Side chain changes in a minibinder for ribosomal RNA small subunit methyltransferase I

An aspartate stands out at this site, a negative charge on a helix right beside a patch of leucine, isoleucine and tyrosine. The target is ribosomal RNA small subunit methyltransferase I from Mesomycoplasma conjunctivae, and the binder is a helical protein of 64 residues. Every structure and effect below comes from computer prediction, not measurement.

Target sequence: MTKKITLVSTPIGNLKDISLRALDTLRDSDIILCEDTRVSQKLLNHYQINNKKLISYHKFNEYKMLDLIDNYLNQGLQICLISDAGVPTISDPGQILVNWAHENDIEVDIIPGANALISAFALSGYKGSFYFGGFLDSKKQQIIKQISLLDPKVSYIFYISPFKLVYTLEIIRDLYGEEIDIFLIKEITKIYQKYYRGTPDKILNNLSAPKGEFTIILKLKEKKSIKKNKYEQFSKVK

Starting binder: SQEEIERRAGFLVDAIVFVATNPSLDPEHRRAQLELLFDRFEDFEEAIQEEVREQLERARREAR

The predicted pose of the binder on its target:
Amino acid sequence: MTKKITLVSTPIGNLKDISLRALDTLRDSDIILCEDTRVSQKLLNHYQINNKKLISYHKFNEYKMLDLIDNYLNQGLQICLISDAGVPTISDPGQILVNWAHENDIEVDIIPGANALISAFALSGYKGSFYFGGFLDSKKQQIIKQISLLDPKVSYIFYISPFKLVYTLEIIRDLYGEEIDIFLIKEITKIYQKYYRGTPDKILNNLSAPKGEFTIILKLKEKKSIKKNKYEQFSKVK
Amino acid sequence: SQEEIERRAGFLVDAIVFVATNPSLDPEHRRAQLELLFDRFEDFEEAIQEEVREQLERARREAR
Repeated sequence: MTKKITLVSTPIGNLKDISLRALDTLRDSDIILCEDTRVSQKLLNHYQINNKKLISYHKFNEYKMLDLIDNYLNQGLQICLISDAGVPTISDPGQILVNWAHENDIEVDIIPGANALISAFALSGYKGSFYFGGFLDSKKQQIIKQISLLDPKVSYIFYISPFKLVYTLEIIRDLYGEEIDIFLIKEITKIYQKYYRGTPDKILNNLSAPKGEFTIILKLKEKKSIKKNKYEQFSKVK
Repeated sequence: SQEEIERRAGFLVDAIVFVATNPSLDPEHRRAQLELLFDRFEDFEEAIQEEVREQLERARREAR
């Protein structure tokens, strides 16, 4: 019998987004590792998946759980990992488990599904590569560090707290002005989904009181012209 | 307002200081980023420009 751990993607806001394979895998599992057992129990109840053993697996117990998980695998039990929402390991616990499984010749599989950063990028229409930087920090100095070194060939994707959204947009405005495009989406897959597109000022002028979950994409505009004037100004600063 | 001027100037100053003092940047990358920030500085109204100059001078003194 091959030892196996299956990562199972769950919805990010619309329960209809769960895959048929995700449902089958959850129903057939013996053990479900999850971040918050209350959140996960509520999810499973919605799909009428009952009598599952839920075990908390989060940032603070990942290493402690490896021996227990190995013991379950040795018993031939079917183990799934889910997060509170979306694809496990992406800004969620699980990378330690996956690395451990690879190092110990334990098979790892994934049931793909909803992901907010990928959905936001697809909706943005931006071309080329992207960088996902996780959650933007709450402190000014860290926010500035996260967004000060943008490459115009790359789209920079972050999750952002509604409490910091206006503040962060003001920083972006003052650092980049009209030289940056922003795609901002709130509540992706949910009934109040809405997106905003344009410069920081355009978004600030159109943004209602921020509520819900936000994904922001920063795309520095490629320069077009007028190099001579800019070089003259730069030499004055040196 | 004066508080807003100081706050907005502070964002730009902090970014300039971070880029100028970041040991991980090679010289060309540092130059390009500073050019972008100083181009942005030129777009600000005079009140903010004066506050940026004042805050940068203060940061320079405190560094040495």

Residues numbered above 100 here belong to the target, and the rest to the binder. That aspartate is Asp174. From the binder's first helix, Arg8 forms a salt bridge with it, Phe11 lies against Tyr167 and Ile171, and Phe18 reaches the loop holding Ser148 and Leu149. From the second helix, Leu36 and Arg40 meet the surface around Tyr176. Each design is made from the best design so far and compared with it.

Phe41His has no appreciable effect on predicted binding. Position 41 is on the second helix, and neither ring makes lasting contact with the target, which may be why a more polar one is tolerated. The starting design stays.

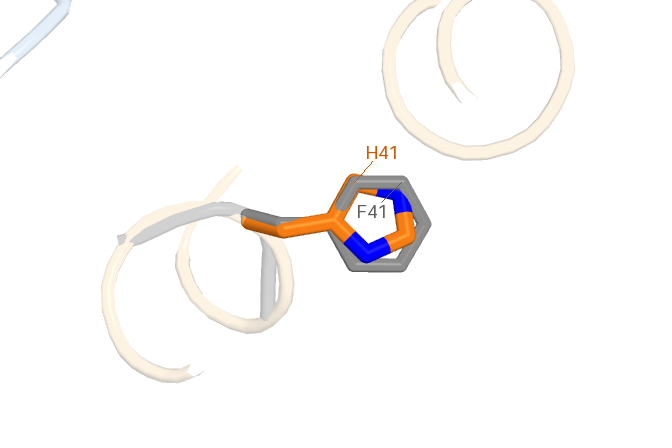
Phe41His, with no target residue near enough to draw; close-ups show the old side chain in gray, the new one in orange and target residues in blue. In every panel, a dashed line is a polar contact in that particular model; some don't hold up in repeat predictions, and the text doesn't count them.

Next come Ala15Ser and Arg40Leu together, and predicted binding worsens sharply. Ala15 rests against Leu175, while Arg40 lies along Asp174 to Gly177 and hydrogen bonds to the backbone of Arg173 and Asp174. The new binder cannot be placed reliably. Leucine's side chain cannot donate those bonds, and serine brings a hydroxyl to a nonpolar contact, so either could be responsible. Both are dropped.

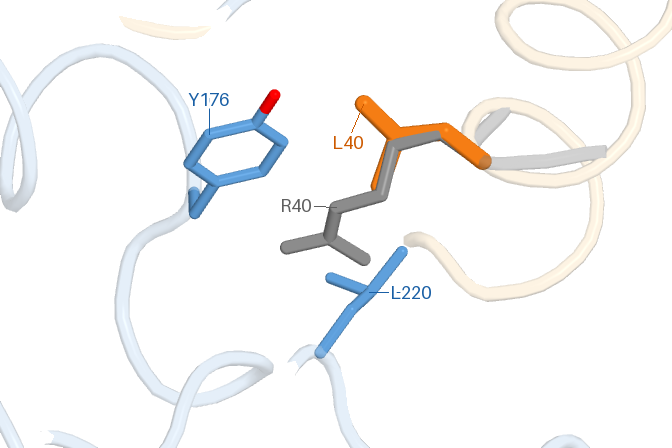
Arg40Leu with target Tyr176 and Leu220, the old binder overlaid on the new pose.

Modelling Phe11Ile against the target places it level with the best design so far. Isoleucine keeps the contacts with Lys140, Ile171 and Asp174, and trades Tyr167 and Glu170 for Ile144 and Leu175. A branched hydrophobic side chain can apparently stand in for the ring, though Phe11 is retained.

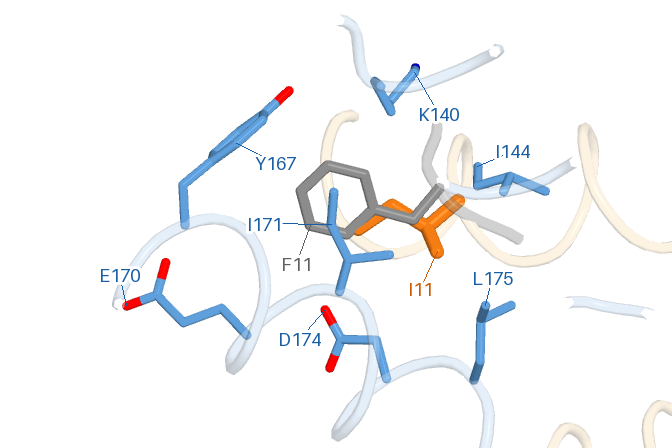
Phe11Ile among target residues including Lys140, Ile144, Tyr167, Ile171 and Leu175.

If you make Arg8His in this binder, predicted binding goes down steeply. Arg8 pairs with Asp174 despite the nearby positive charge of Arg173, and with histidine no dependable complex emerges. Being shorter and mostly neutral, histidine is probably a poor replacement in that salt bridge. Arg8 stays.

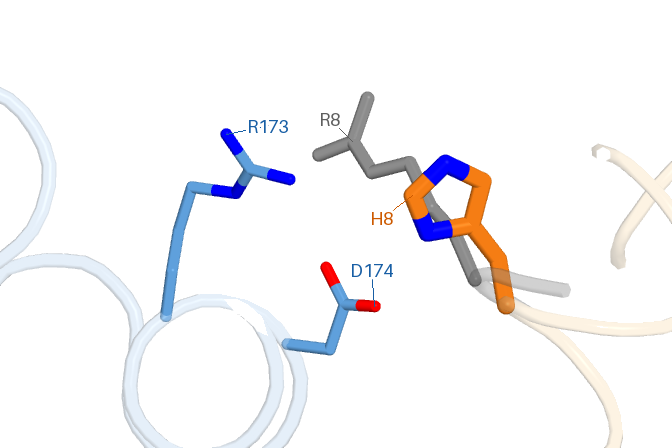
Arg8His beside target Arg173 and Asp174.

Relative to the best design so far, Glu42Thr is predicted to bind slightly better. The substitution removes a negative charge from the second helix, but neither residue touches the target consistently, so the contacts do not explain the gain. Thr42 is carried forward.

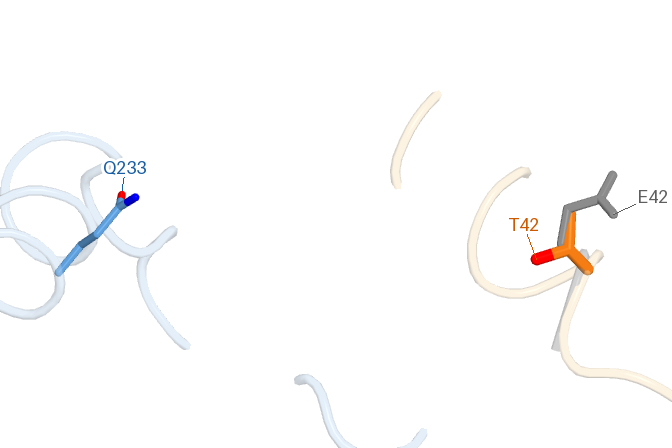
Glu42Thr with target Gln233.

Phe18Asp greatly weakens predicted binding. The phenyl ring covers Lys145, Ser148 and Leu149, whereas the aspartate version finds no convincing position on the target. A short carboxylate likely gives up that packing and is costly to remove from water. It is discarded.

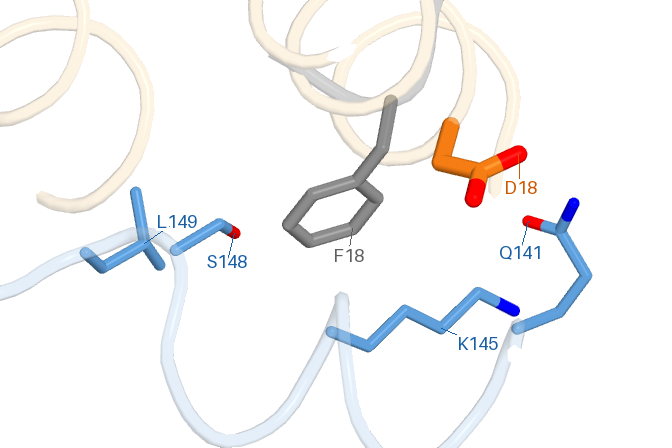
Phe18Asp with target Gln141, Lys145, Ser148 and Leu149.

For Phe11Lys, the prediction is that binding worsens severely. The ring sits among Lys140, Tyr167, Ile171 and Asp174, and with lysine the binder's placement becomes uncertain. Since isoleucine is tolerated, the likely problem is a positive charge in a largely nonpolar spot next to Lys140. Phe11 remains.

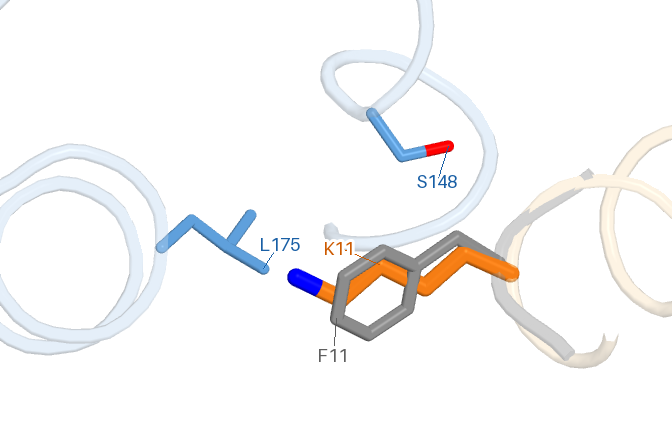
Phe11Lys with target Ser148 and Leu175, the old binder overlaid on the new pose.

Modelling Gln33Leu with Leu36Arg places the pair far below the best design so far. On the second helix, Gln33 only grazes Ser148 to Leu150 and Tyr176, while Leu36 nestles against Tyr176 and Leu220. The new contacts cannot be trusted. A charge in that hydrophobic patch is a plausible cause, but neither substitution is tested alone, and neither is kept.

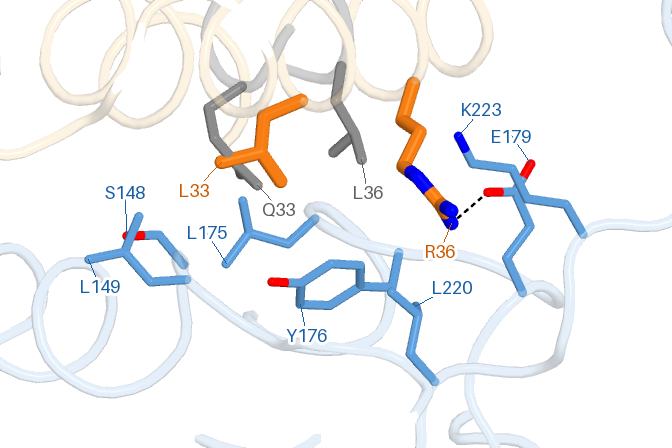
Gln33Leu and Leu36Arg with target residues including Ser148, Leu149, Tyr176 and Leu220.

If you make Phe18Arg, expected binding falls a long way. The ring's fit over Lys145, Ser148 and Leu149 gives way to a poorly defined complex. With both a short acid and a long base faring badly, the position seems to want an uncharged packing surface, and Phe18 stays.

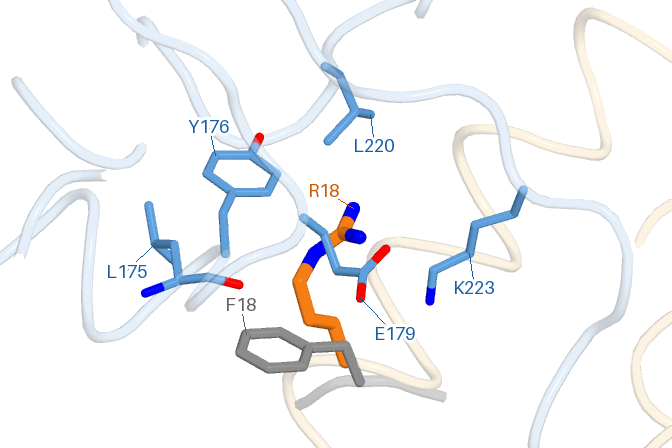
Phe18Arg with target residues including Leu175, Tyr176 and Glu179, the old binder overlaid on the new pose.

Compared with the best design so far, Phe11Val plus Ala15Tyr is predicted to bind far worse. These positions are a helical turn apart, with Phe11 on Tyr167 and Ile171 and Ala15 on Leu175. No reliable arrangement is found afterwards. Valine may underfill its space or tyrosine may crowd the interface, and this design cannot separate the two. Both are rejected.

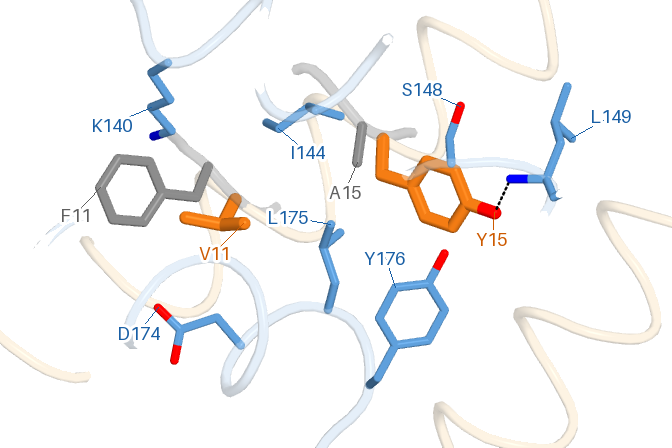
Phe11Val and Ala15Tyr with target residues including Lys140, Ile144, Asp174 and Leu175.

Arg8Asp with Arg40His weakens predicted binding by a wide margin. Both arginines engage Asp174, one at its carboxylate and the other at its backbone, and without them the binder has no clear seat. Aspartate could repel Asp174, and histidine may fall short of the backbone, though their separate effects are unknown. The arginines are retained.

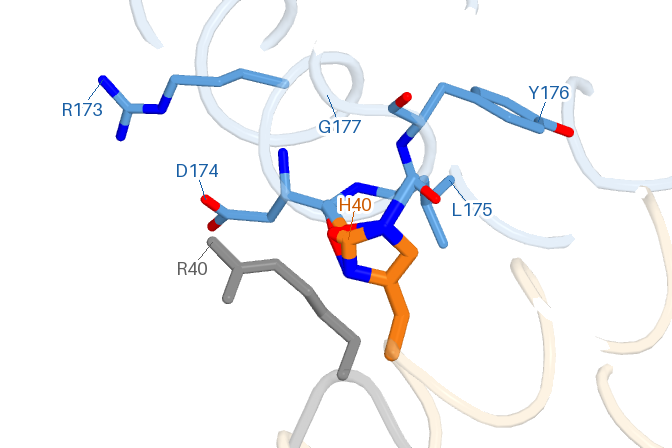
Arg40His alongside target Arg173 through Gly177.

Arg8His comes up again, now with Thr42 present, and predicted binding worsens, plainly but less than before. This time His8 is modelled touching Asp174 and hydrogen bonding to it. The salt bridge is gone, as is Arg40's packing against Asp174, suggesting that a hydrogen bond does not make up for the charge pair. Arg8 stays.

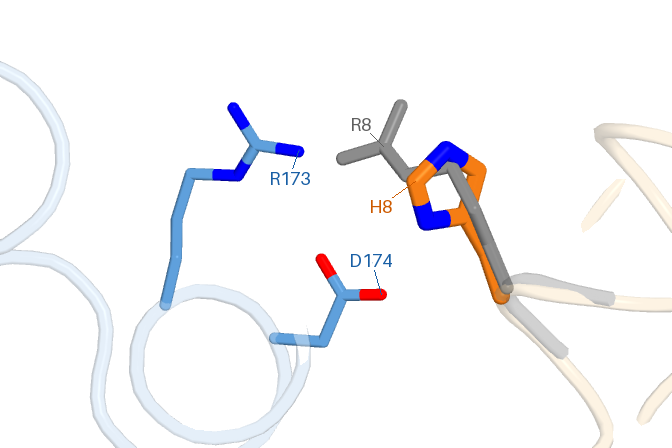
Arg8His in the Thr42 binder, with target Arg173 and Asp174.

Modelling Asn22Met places it slightly above the best design so far. In the loop after the first helix, Asn22 only brushes Leu149, whereas methionine settles against it. A longer, flexible, nonpolar side chain is a natural partner for leucine, which may account for the gain. Asp14 also picks up a hydrogen bond to Gln141. Met22 is carried forward.

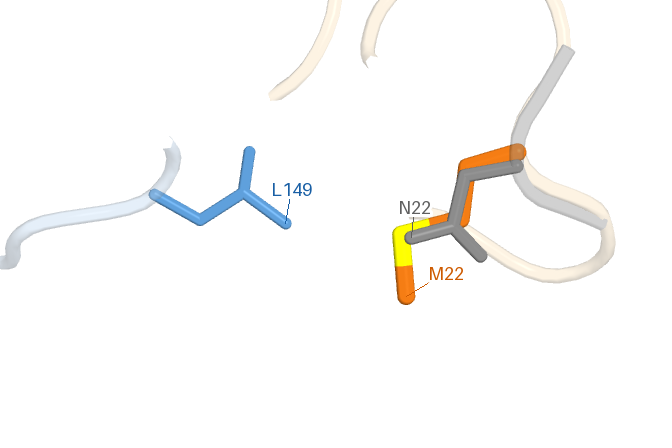
Asn22Met beside target Leu149.

If you make Gln33Arg, predicted binding stays about where it is. Gln33 here hydrogen bonds to the backbone of Ser148, and arginine bonds to that of Leu150 instead, still leaning on Leu149. One donor seems to replace another, even though some contacts elsewhere, including Leu36 with Leu220, are lost. Gln33 is kept.

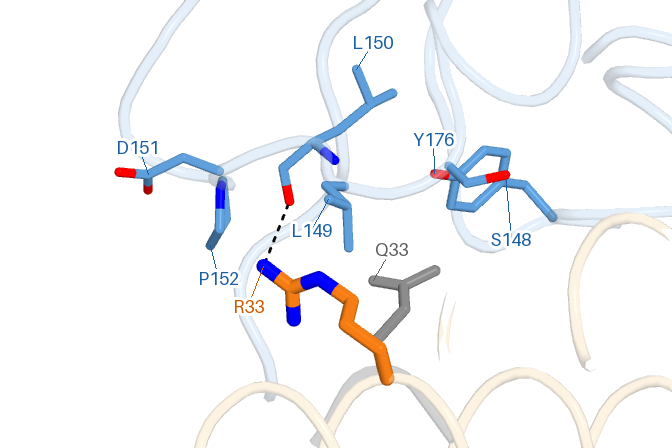
Gln33Arg with target Ser148 through Pro152 and Tyr176.

Relative to the best design so far, Asp14Val is expected to bind slightly worse. On the first helix, valine preserves the packing against Gln141 and Ile144 but cannot form the salt bridge to Lys140 or the hydrogen bond to Gln141. This edge of the site may prefer a polar partner. A new salt bridge from Glu35 to Lys223 does not appear to compensate, and valine is not adopted.

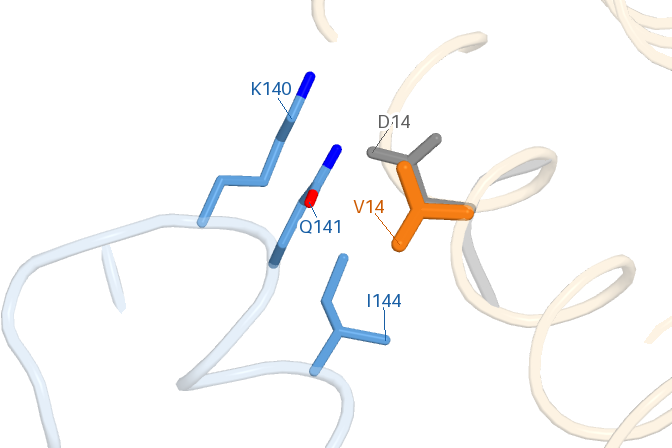
Asp14Val with target Lys140, Gln141 and Ile144.

His29Gln together with Ile48Val weakens predicted binding. His29, on the second helix, rests on Leu149, and glutamine loses that contact. Position 48, on the third helix, has no lasting target contact either way, though a smaller residue could alter the binder's own packing. Phe18 also slips off Leu149 and Gln33 loses its bond to Ser148, while new contacts form with Lys228 and Tyr231. A looser hold on the Leu149 loop may be the cause, but it cannot be assigned to either substitution. Both are dropped.

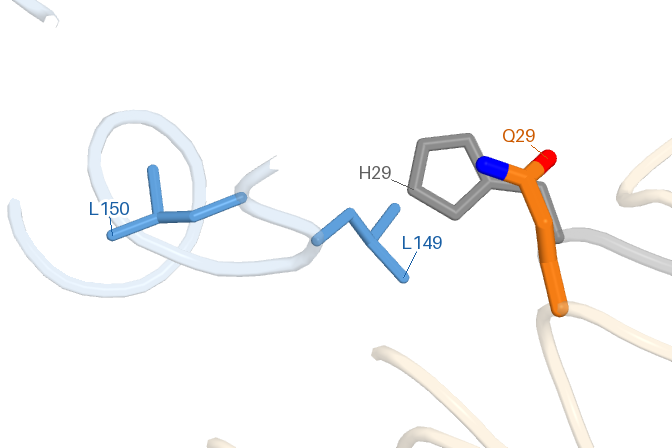
His29Gln near target Leu149 and Leu150.

With Asp14Glu and His29Leu combined, predicted binding improves. Glu14 still lies against Gln141 and Ile144 but lacks the aspartate's salt bridge and hydrogen bond, and Leu29 only skims Leu149, where histidine made fuller contact. Gln33 loses its bond to Ser148 as well. The contacts do not account for the improvement. Both substitutions are carried forward.

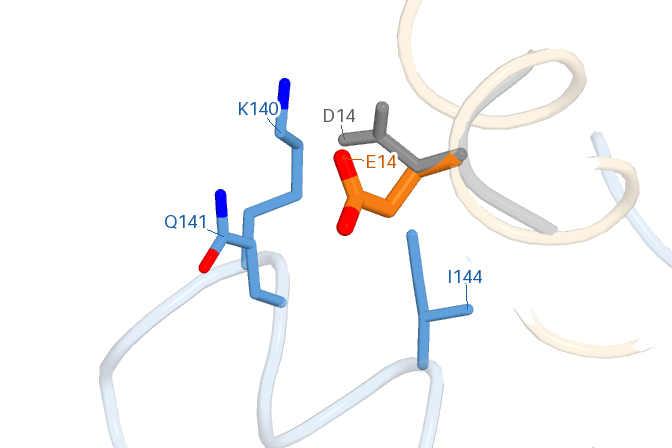
Asp14Glu with target Lys140, Gln141 and Ile144.

Modelling the reversal Glu14Asp places it level with the best design so far. Aspartate regains the Lys140 salt bridge in exchange for glutamate's packing against Gln141 and Ile144, so either acid seems to serve. Because Leu29 is still present, this points to His29Leu as the likely source of the preceding gain. Glu14 stays.

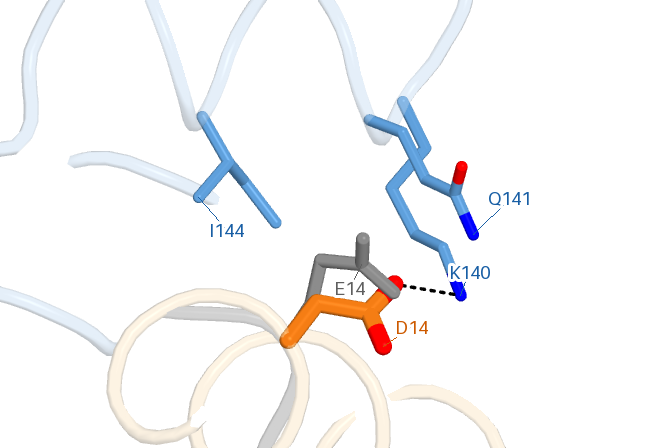
Glu14Asp with target Lys140, Gln141 and Ile144.

The best design overall carries Asp14Glu, Asn22Met, His29Leu and Glu42Thr. It is predicted to bind far better than the starting design, with moderate confidence in the modelled interface.

Final binder: SQEEIERRAGFLVEAIVFVATMPSLDPELRRAQLELLFDRFTDFEEAIQEEVREQLERARREAR

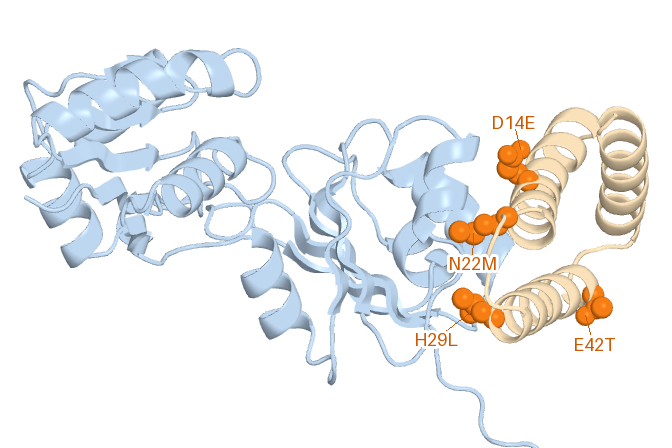
The whole final complex, with the target in pale blue, the binder in pale orange and the side chains that differ from the start as orange spheres.

For this target, the predictions favor a hydrophobic binder face with arginines directed at Asp174. Arg8 supplies the salt bridge, and histidine is a poorer choice there. Arg40 holds the adjacent backbone and looks worth keeping, although it is only ever changed alongside another residue. Position 11 suits a sizeable nonpolar side chain, phenylalanine or isoleucine, and position 18 suits phenylalanine. A small Ala15 against Leu175 and a nonpolar Leu36 against Tyr176 and Leu220 also appear favored, again on evidence from paired substitutions.

Around the edge, the predictions favor methionine at 22 and probably leucine at 29 near Leu149, and they accept either acid at 14 and glutamine or arginine at 33. Threonine at 42 helps slightly for no visible reason. The main things to avoid are a charge at 11 or 18, possibly also at 36, and the loss of the arginines that meet Asp174.